Engineer: The target is an ArpU family phage transcriptional regulator from Limosilactobacillus.

Target sequence: MDNLEQLTIFGNTLNIDKTIKKVRHFFEVDYPVAKRRAHRDVTGLSSPVISGMPKGTPIGNATEERLINRAYCRQVVAATPKAIDECSKWSRKLLKWLYLNGEDDTYCINNIPYSERWYYKQLKPTAFIEFAEIYPVEELLVFEKVQ

Starting minibinder sequence: DEELERRAYRVARQAKYILVAYKKKGAAAATPEEQRQIEQAARRAEQAIRELERALRRRAGRPRDPMTQFLQRVLVRLRRLLPQLRQALRELAQ

The two are predicted to dock like this:
């Protein structure tokens, strides 16, 4: 995919920037929380506060509420690597490096045959959009009404 | 087979975007033109699935080849999307 394409469907268009923000929040906040909670004992030793999540996140975030549920966390943990594996070649590699293997942007830039500018302008945004298109547990694509 | 993979990928993307927009708008507000778009997406997904299945049968001796794996990945996506398109059409028929 050479460029991200903006499409209008049923009077709505994909908000690329908000979709990317939502995917970033998923990978940086929701997925780490899900990983920790998916393996937590059911004996009641769990913290009442979500560990590793910023304090002060308002109650009413549907994803944050679902992450209290261990079965949901296990669903997220199972689905995330599968959705990454369904991405195209470079999107798959970047997401594995960044979010499964704990590498940073510098590592990715040093291991691709493209420029740093192209990484930030095209490759990384494309990887986030592809993940949002594929990930099945919640809707990460942000469509907004045209007008 | 590269052309097939690219075309099937576009079919899957369009189907996903249509479903997201449909779910946001709801069946009661959908226009006849939007219903036709969902019908067309379902037909294209069915056709792409058949083409992918045929291509993968020809590639049965090359299961680890990268192109075989690309075709398999988009087939899995289309097989998940098609039932959702069909469900949307059932909701619109009510």
């Amino acid at each position: 995919m050479d460029n991200l394409e903006q499409l209008t469907i049923f009077g709505n268009t994909l908000n690329i920037d908000k979709t990317i923000k939502k995917v970033r929040h998923f990978f940086e906040v929701d997925y780490p929380v899900a990983k920790r909670r998916a393996h937590r004992d059911v004996t009641g030793l769990s913290s009442p506060v979500i560990s590793g999540m910023p304090k002060g996140t308002p109650i009413g975030n549907a994803t944050e509420e679902r992450l209290i549920n261990r079965a949901y966390c296990r669903q997220v943990v199972a689905a995330t690597p599968k959705a990454i594996d369904e991405c195209s070649k470079w999107s798959r590699k970047l997401l594995k490096w960044l979010y499964l293997n704990g590498e940073d942007d510098t590592y990715c830039i040093n291991n691709i045959p493209y420029s740093e500018r192209w990484y930030y302008k095209q490759l990384k945004p494309t990887a986030f959009i592809e993940f949002a298109e594929i990930y099945p547990v919640e809707e990460l694509l942000v469509f907004e009404k045209v007008q | 087979d590269e052309e097939l993979e690219r075309r099937a990928y576009r079919v899957a993307r369009q189907a996903k975007y249509i479903l997201v927009a449909y779910k946001k708008k709801g069946a009661a507000a959908a226009t006849p033109e939007e219903q036709r778009q969902i019908e067309q997406a379902a037909r294209r997904a069915e056709q792409a699935i058949r083409e992918l299945e045929r291509a993968l049968r020809r590639r049965a001796g090359r299961p680890r080849d990268p192109m075989t794996q690309f075709l398999q990945r988009v087939l899995v996506r289309l097989r998940r999307l098609l039932p959702q398109l069909r469900q949307a059409l059932r909701e619109l028929a009510q």

Analyst: All structures and binding changes here are computed predictions, not laboratory measurements.

Engineer: What does R77E do in the binder's third helix?

Analyst: It comes out far behind in the prediction. Binder Arg77 rests against target Ile134, whereas the glutamate candidate cannot be placed reliably on the target. Target Glu86 and Glu133 are nearby, so charge repulsion is a plausible cause.

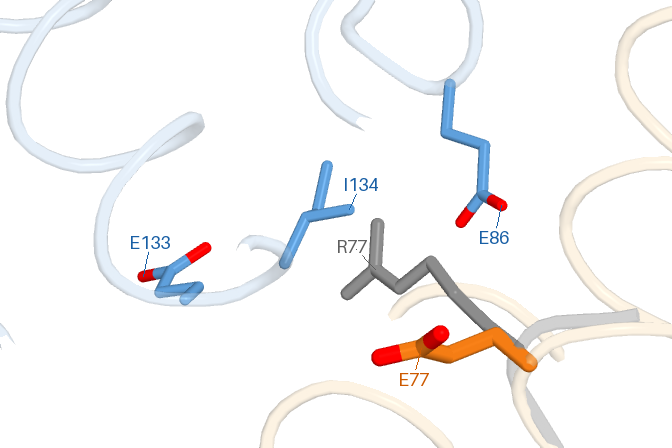
R77E is laid onto the parent's pose near target Glu86, Glu133 and Ile134, with the old side chain gray, the new one orange and target residues blue. Throughout, dashed lines are the polar contacts of just the one model drawn; the text counts only contacts that most of the models share.

Engineer: And a neutral side chain there, R77Q?

Analyst: That is expected to reduce affinity. Glutamine still touches target Ile134, which suggests that arginine's positive charge also matters in these acidic surroundings.

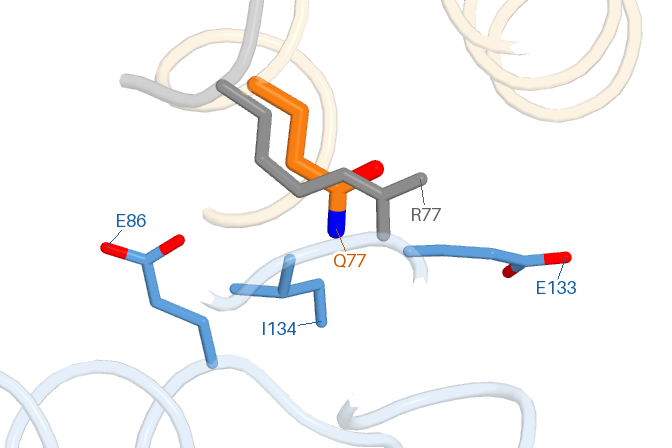
R77Q is shown with target Glu86, Glu133 and Ile134.

Engineer: What about an aromatic ring, R77Y?

Analyst: The prediction puts it far behind the parent. Tyrosine keeps the contact with target Ile134 and hydrogen-bonds to the backbone of target Glu133. Elsewhere, binder Arg10 pairs with target Asp2, and binder Phe70 settles against target Arg92. These additions apparently cannot replace the arginine, so Arg77 stays.

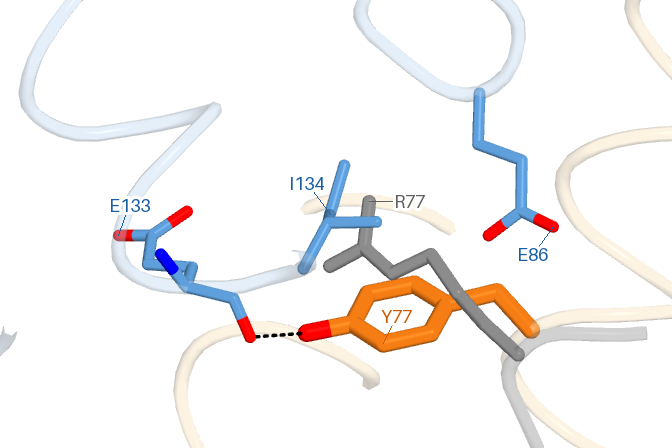
R77Y is shown with target Glu86, Glu133 and Ile134.

Engineer: How does E34Q fare in the second helix?

Analyst: It comes out behind in the prediction. Binder Glu34 lies against target Phe10, while glutamine finds no lasting partner. Binder Ala21 also loses target Ile9, binder Tyr22 loses Phe10, and binder Lys24 loses its hydrogen bond to target Phe143. This small substitution may shift how the whole patch sits.

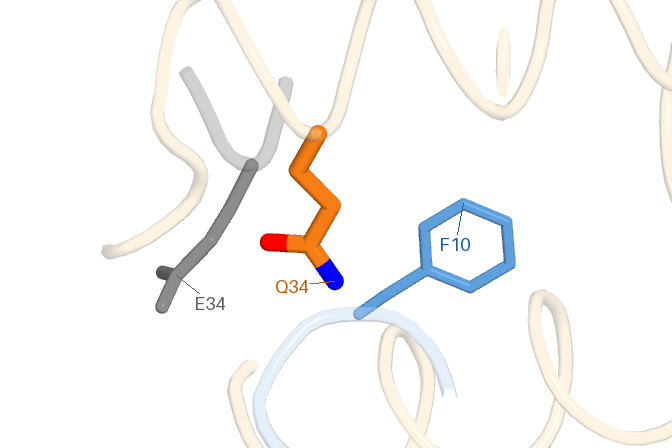
E34Q is shown beside target Phe10.

Engineer: Back in the third helix, what about F70E?

Analyst: It is expected to enhance affinity and becomes the parent. Binder Phe70 only grazes target Arg92, but glutamate forms a salt bridge with it, probably a better use of a basic neighbor. New contacts also link binder Tyr9 to target Ser88, binder Arg73 to Arg92, and binder Arg77 to the backbone of target Glu86.

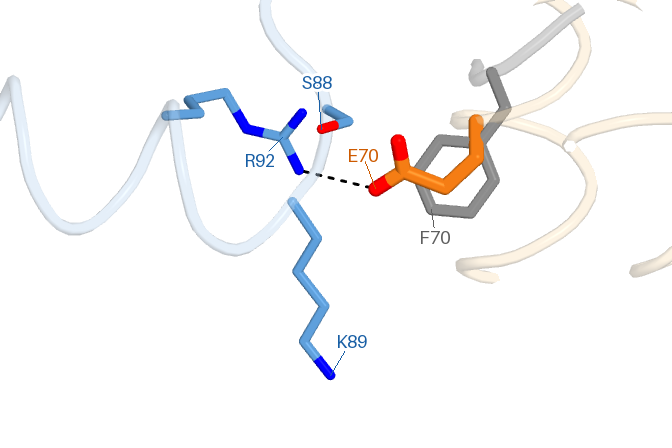
F70E is shown with target Ser88, Lys89 and Arg92.

Engineer: What happens on adding A21V in the first helix?

Analyst: This candidate comes out ahead in the prediction, making F70E/A21V the parent. Alanine touches target Ile9 and Phe10; valine keeps both and reaches target Asn12 and Phe143, while binder Ile18 picks up Phe10. The branched side chain seems to fill this largely hydrophobic patch more completely.

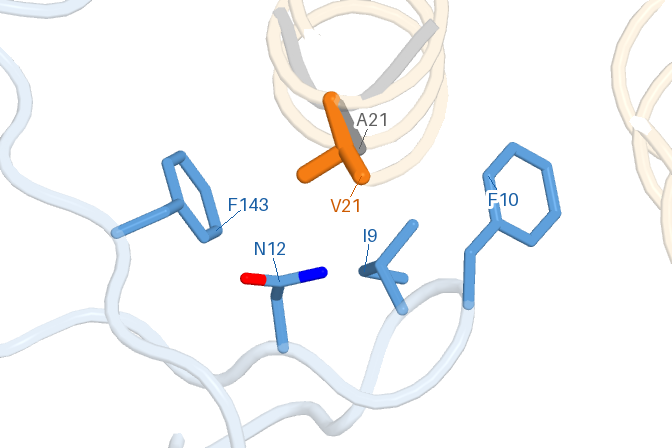
A21V is shown among target Ile9, Phe10, Asn12 and Phe143.

Engineer: And R13N, in the same helix?

Analyst: It is expected to reduce affinity sharply. Binder Arg13 forms a salt bridge with target Glu133. The shorter, neutral asparagine still touches that residue but cannot pair with its charge, which likely explains much of the loss. Binder Arg77 also loses its links to target Glu86 and Glu130.

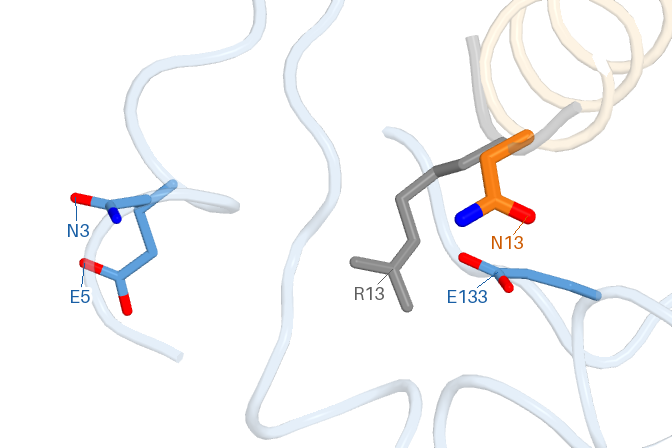
R13N is shown with target Asn3, Glu5 and Glu133.

Engineer: Further along that helix, what does K24L do?

Analyst: It comes out about level in the prediction, so the parent stays. Binder Lys24 hydrogen-bonds to the backbone of target Phe143, which leucine only brushes. That bond appears to contribute little overall.

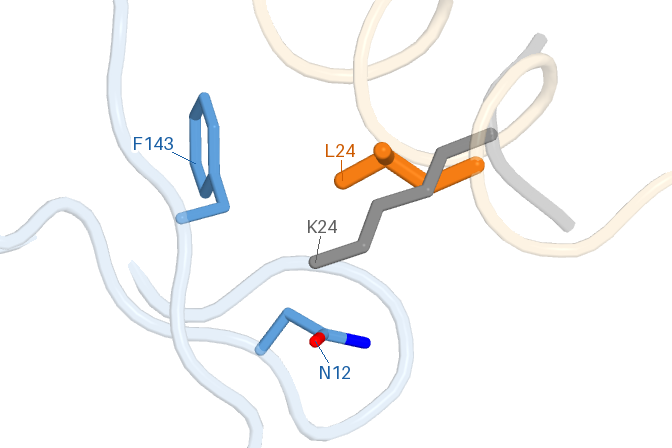
K24L is shown with target Asn12 and Phe143.

Engineer: What about K16M, also in the first helix?

Analyst: That candidate falls far behind in the prediction. Binder Lys16 lies against target Glu133 and Leu141, and methionine retains only Glu133. Binder Arg77 loses its salt bridge to target Glu130 too. Methionine has a similar length, so the missing charge near target Glu133 and Glu139 may matter alongside the lost packing.

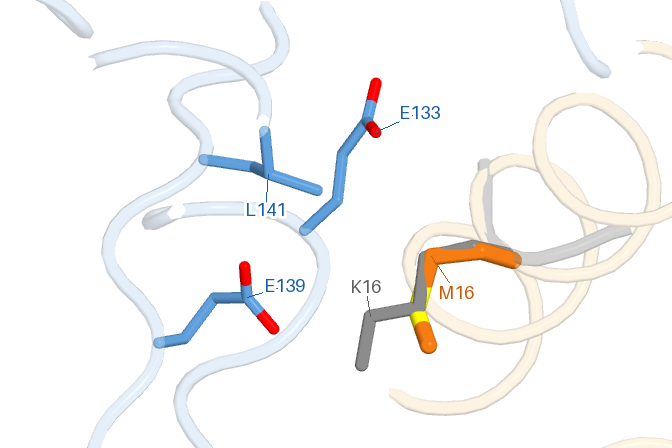
K16M is shown with target Glu133, Glu139 and Leu141.

Engineer: Returning to binder position 13, how does R13H compare?

Analyst: It is expected to reduce affinity greatly. Histidine touches target Glu133 and hydrogen-bonds to it, but arginine's salt bridge is gone. Since histidine is mostly neutral, this and the asparagine result both point to a need for a long, positive side chain.

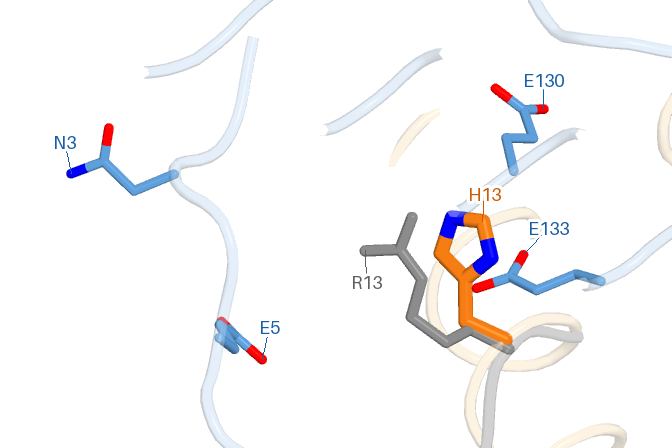
R13H is shown with target Asn3, Glu5, Glu130 and Glu133.

Engineer: One helical turn earlier, what does Y9R do?

Analyst: It comes out ahead in the prediction and joins the parent. Binder Tyr9 rests on target Ser88; arginine keeps that contact and adds a hydrogen bond to the backbone of target Glu86. Binder Lys24 gains a hydrogen bond to target Asn12, and binder Arg77 trades its links to target Glu86 and Glu130 for a salt bridge with target Glu133. The gains apparently outweigh placing Arg9 near the positive target Arg92.

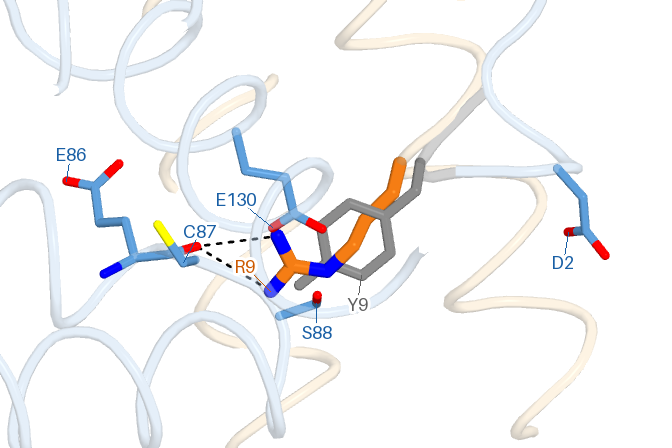
Y9R is shown with target Asp2, Glu86, Cys87, Ser88 and Glu130.

Engineer: On that parent, what about K24I?

Analyst: Predicted affinity is essentially unchanged, and lysine stays. Isoleucine gives up the hydrogen bonds to target Asn12 and the Phe143 backbone, and hardly reaches Phe143. A salt bridge appears between binder Arg10 and target Asp2. Either it compensates, or the lost bonds are worth little.

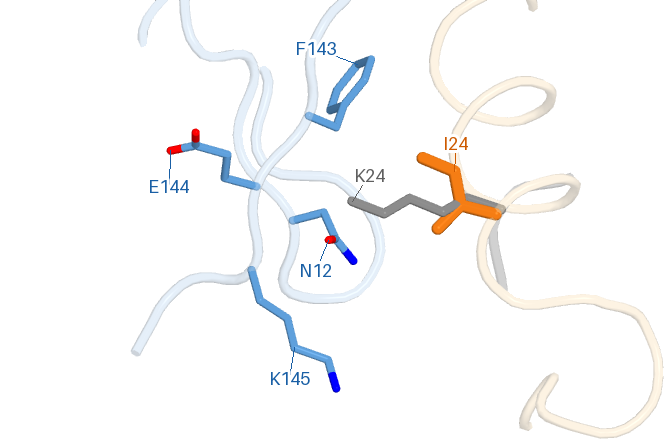
K24I is shown with target Asn12, Phe143, Glu144 and Lys145.

Engineer: And the larger K24Y?

Analyst: It roughly ties with the parent in the prediction and is not kept. Tyrosine loses both of lysine's hydrogen bonds and only skims target Asn12. Taken with leucine and isoleucine, this suggests a tolerant position.

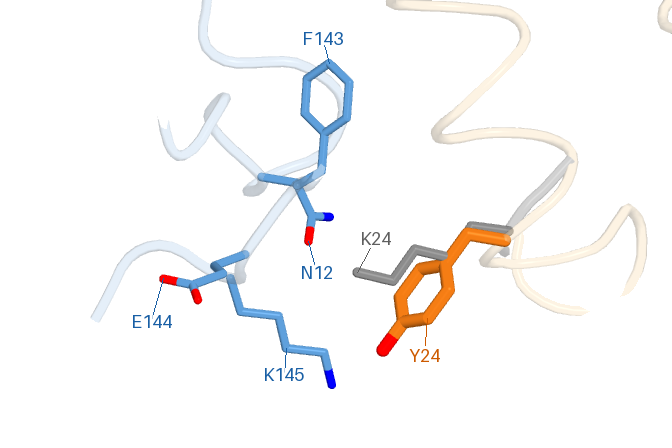
K24Y is shown with target Asn12, Phe143, Glu144 and Lys145.

Engineer: What does E70W do in the third helix?

Analyst: It lands far behind in the prediction. Tryptophan leans on target Lys89 in place of glutamate's salt bridge to target Arg92. Binder Tyr17 gains target Ile9, but binder Ile38 loses target Phe10 and binder Arg73 loses its packing against Arg92. With both phenylalanine and tryptophan trailing glutamate, charge pairing seems more useful here than aromatic bulk.

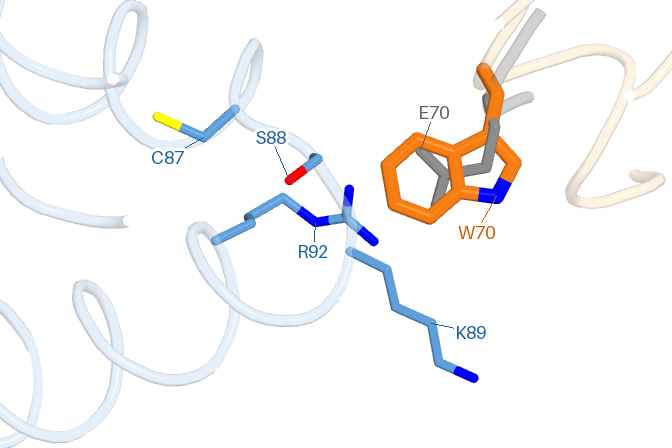
E70W is shown with target Cys87, Ser88, Lys89 and Arg92.

Engineer: How about R9M in the first helix?

Analyst: That substitution is expected to reduce affinity. Methionine loses arginine's contacts with target Glu86 and Ser88 and only grazes target Glu130. Binder Arg77 regains Glu130, but binder Lys24 loses its bond to target Asn12, and binder Arg73 its salt bridge to target Asp85. Position 9 probably benefits from a donor that can reach the Glu86 backbone.

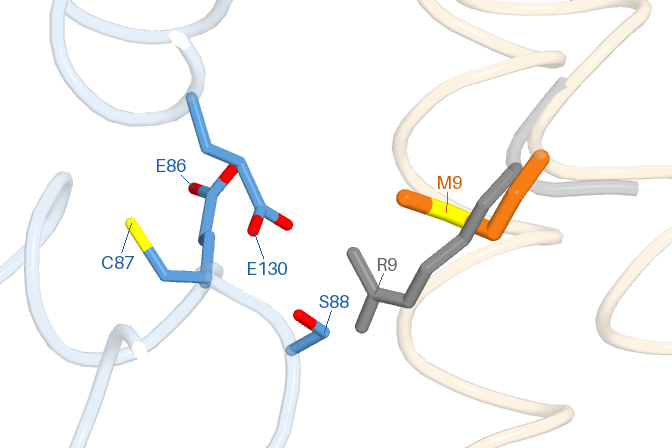
R9M is shown with target Glu86, Cys87, Ser88 and Glu130.

Engineer: And reversing a charge in the third helix, R73D?

Analyst: The candidate comes out behind in the prediction. Binder Arg73 sits against target Arg92 despite their like charges, and holds target Asp85 through a salt bridge and a backbone hydrogen bond. Aspartate pairs with Arg92 but gives up Asp85, and binder Arg77 loses its bridge to target Glu133. The new pair seems worth less than what it displaces.

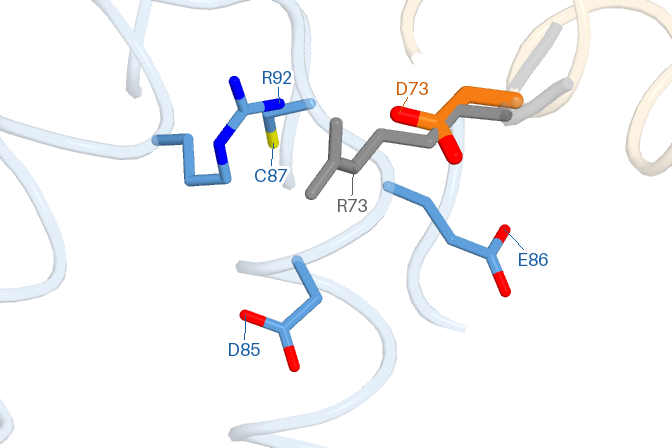
R73D is shown with target Asp85, Glu86, Cys87 and Arg92.

Engineer: What does E34L do in the second helix?

Analyst: It is expected to leave affinity about the same, so the parent stands. Leucine leaves glutamate's partner, target Phe10, and just brushes target Ile9. Binder Ile18, Val21 and Gln37 also lose Phe10, while binder Thr31 gains it and binder Lys25 nears the like-charged target Lys145. The contacts do not explain why leucine is tolerated when glutamine is not.

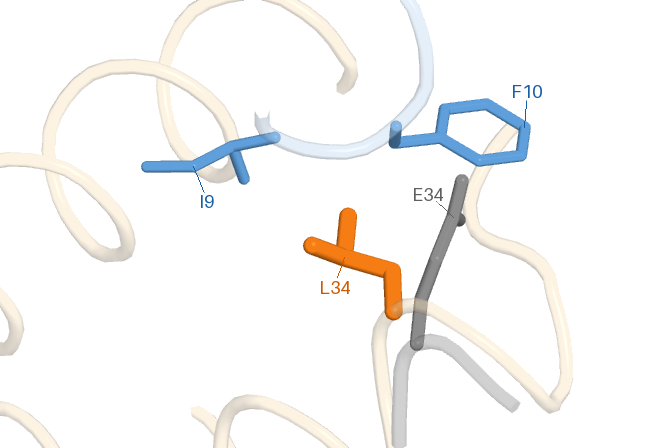
E34L is shown with target Ile9 and Phe10.

Engineer: Which candidate is best overall?

Analyst: Y9R/A21V/F70E, which comes out far ahead of the start in the prediction and has a confidently modelled interface.

Its sequence is: DEELERRARRVARQAKYILVVYKKKGAAAATPEEQRQIEQAARRAEQAIRELERALRRRAGRPRDPMTQELQRVLVRLRRLLPQLRQALRELAQ

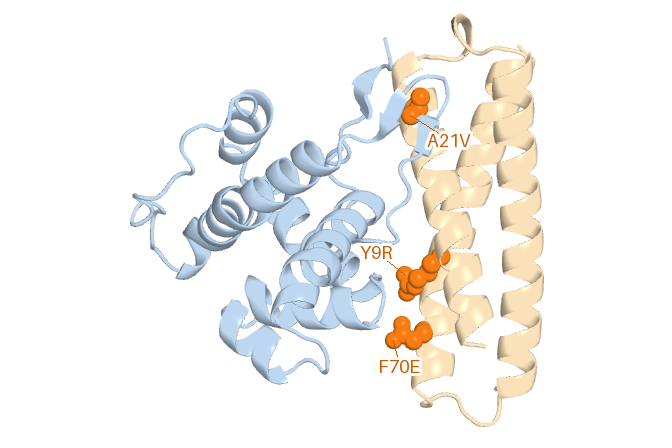
The final complex shows the target in pale blue and the binder in pale orange, with the Y9R/A21V/F70E side chains as orange spheres.

Engineer: What does this target want from a binder?

Analyst: The predictions favor long, positive side chains facing its acidic residues: binder Arg13 and Arg77 at target Glu133, binder Lys16 at target Glu139, and binder Arg73 at target Asp85. They also favor arginine at binder position 9, reaching the target's Glu86 backbone, and glutamate at binder position 70, opposite target Arg92.

At the hydrophobic patch formed by target Ile9, Phe10 and Phe143, they prefer valine to alanine at binder position 21. Binder Tyr17, Ile18, Val20 and Ile38 pack around that patch, and binder Arg80 pairs with target Glu86, though no substitution tests these. Binder position 24 accepts leucine, isoleucine or tyrosine without gain, and position 34 accepts leucine but fares worse with glutamine.

On the binder, the predictions argue against removing the positive charge at 13, 16 or 77, reversing it at 73 or 77, or placing methionine at 9 or an aromatic ring at 70, even when the replacement brings new contacts.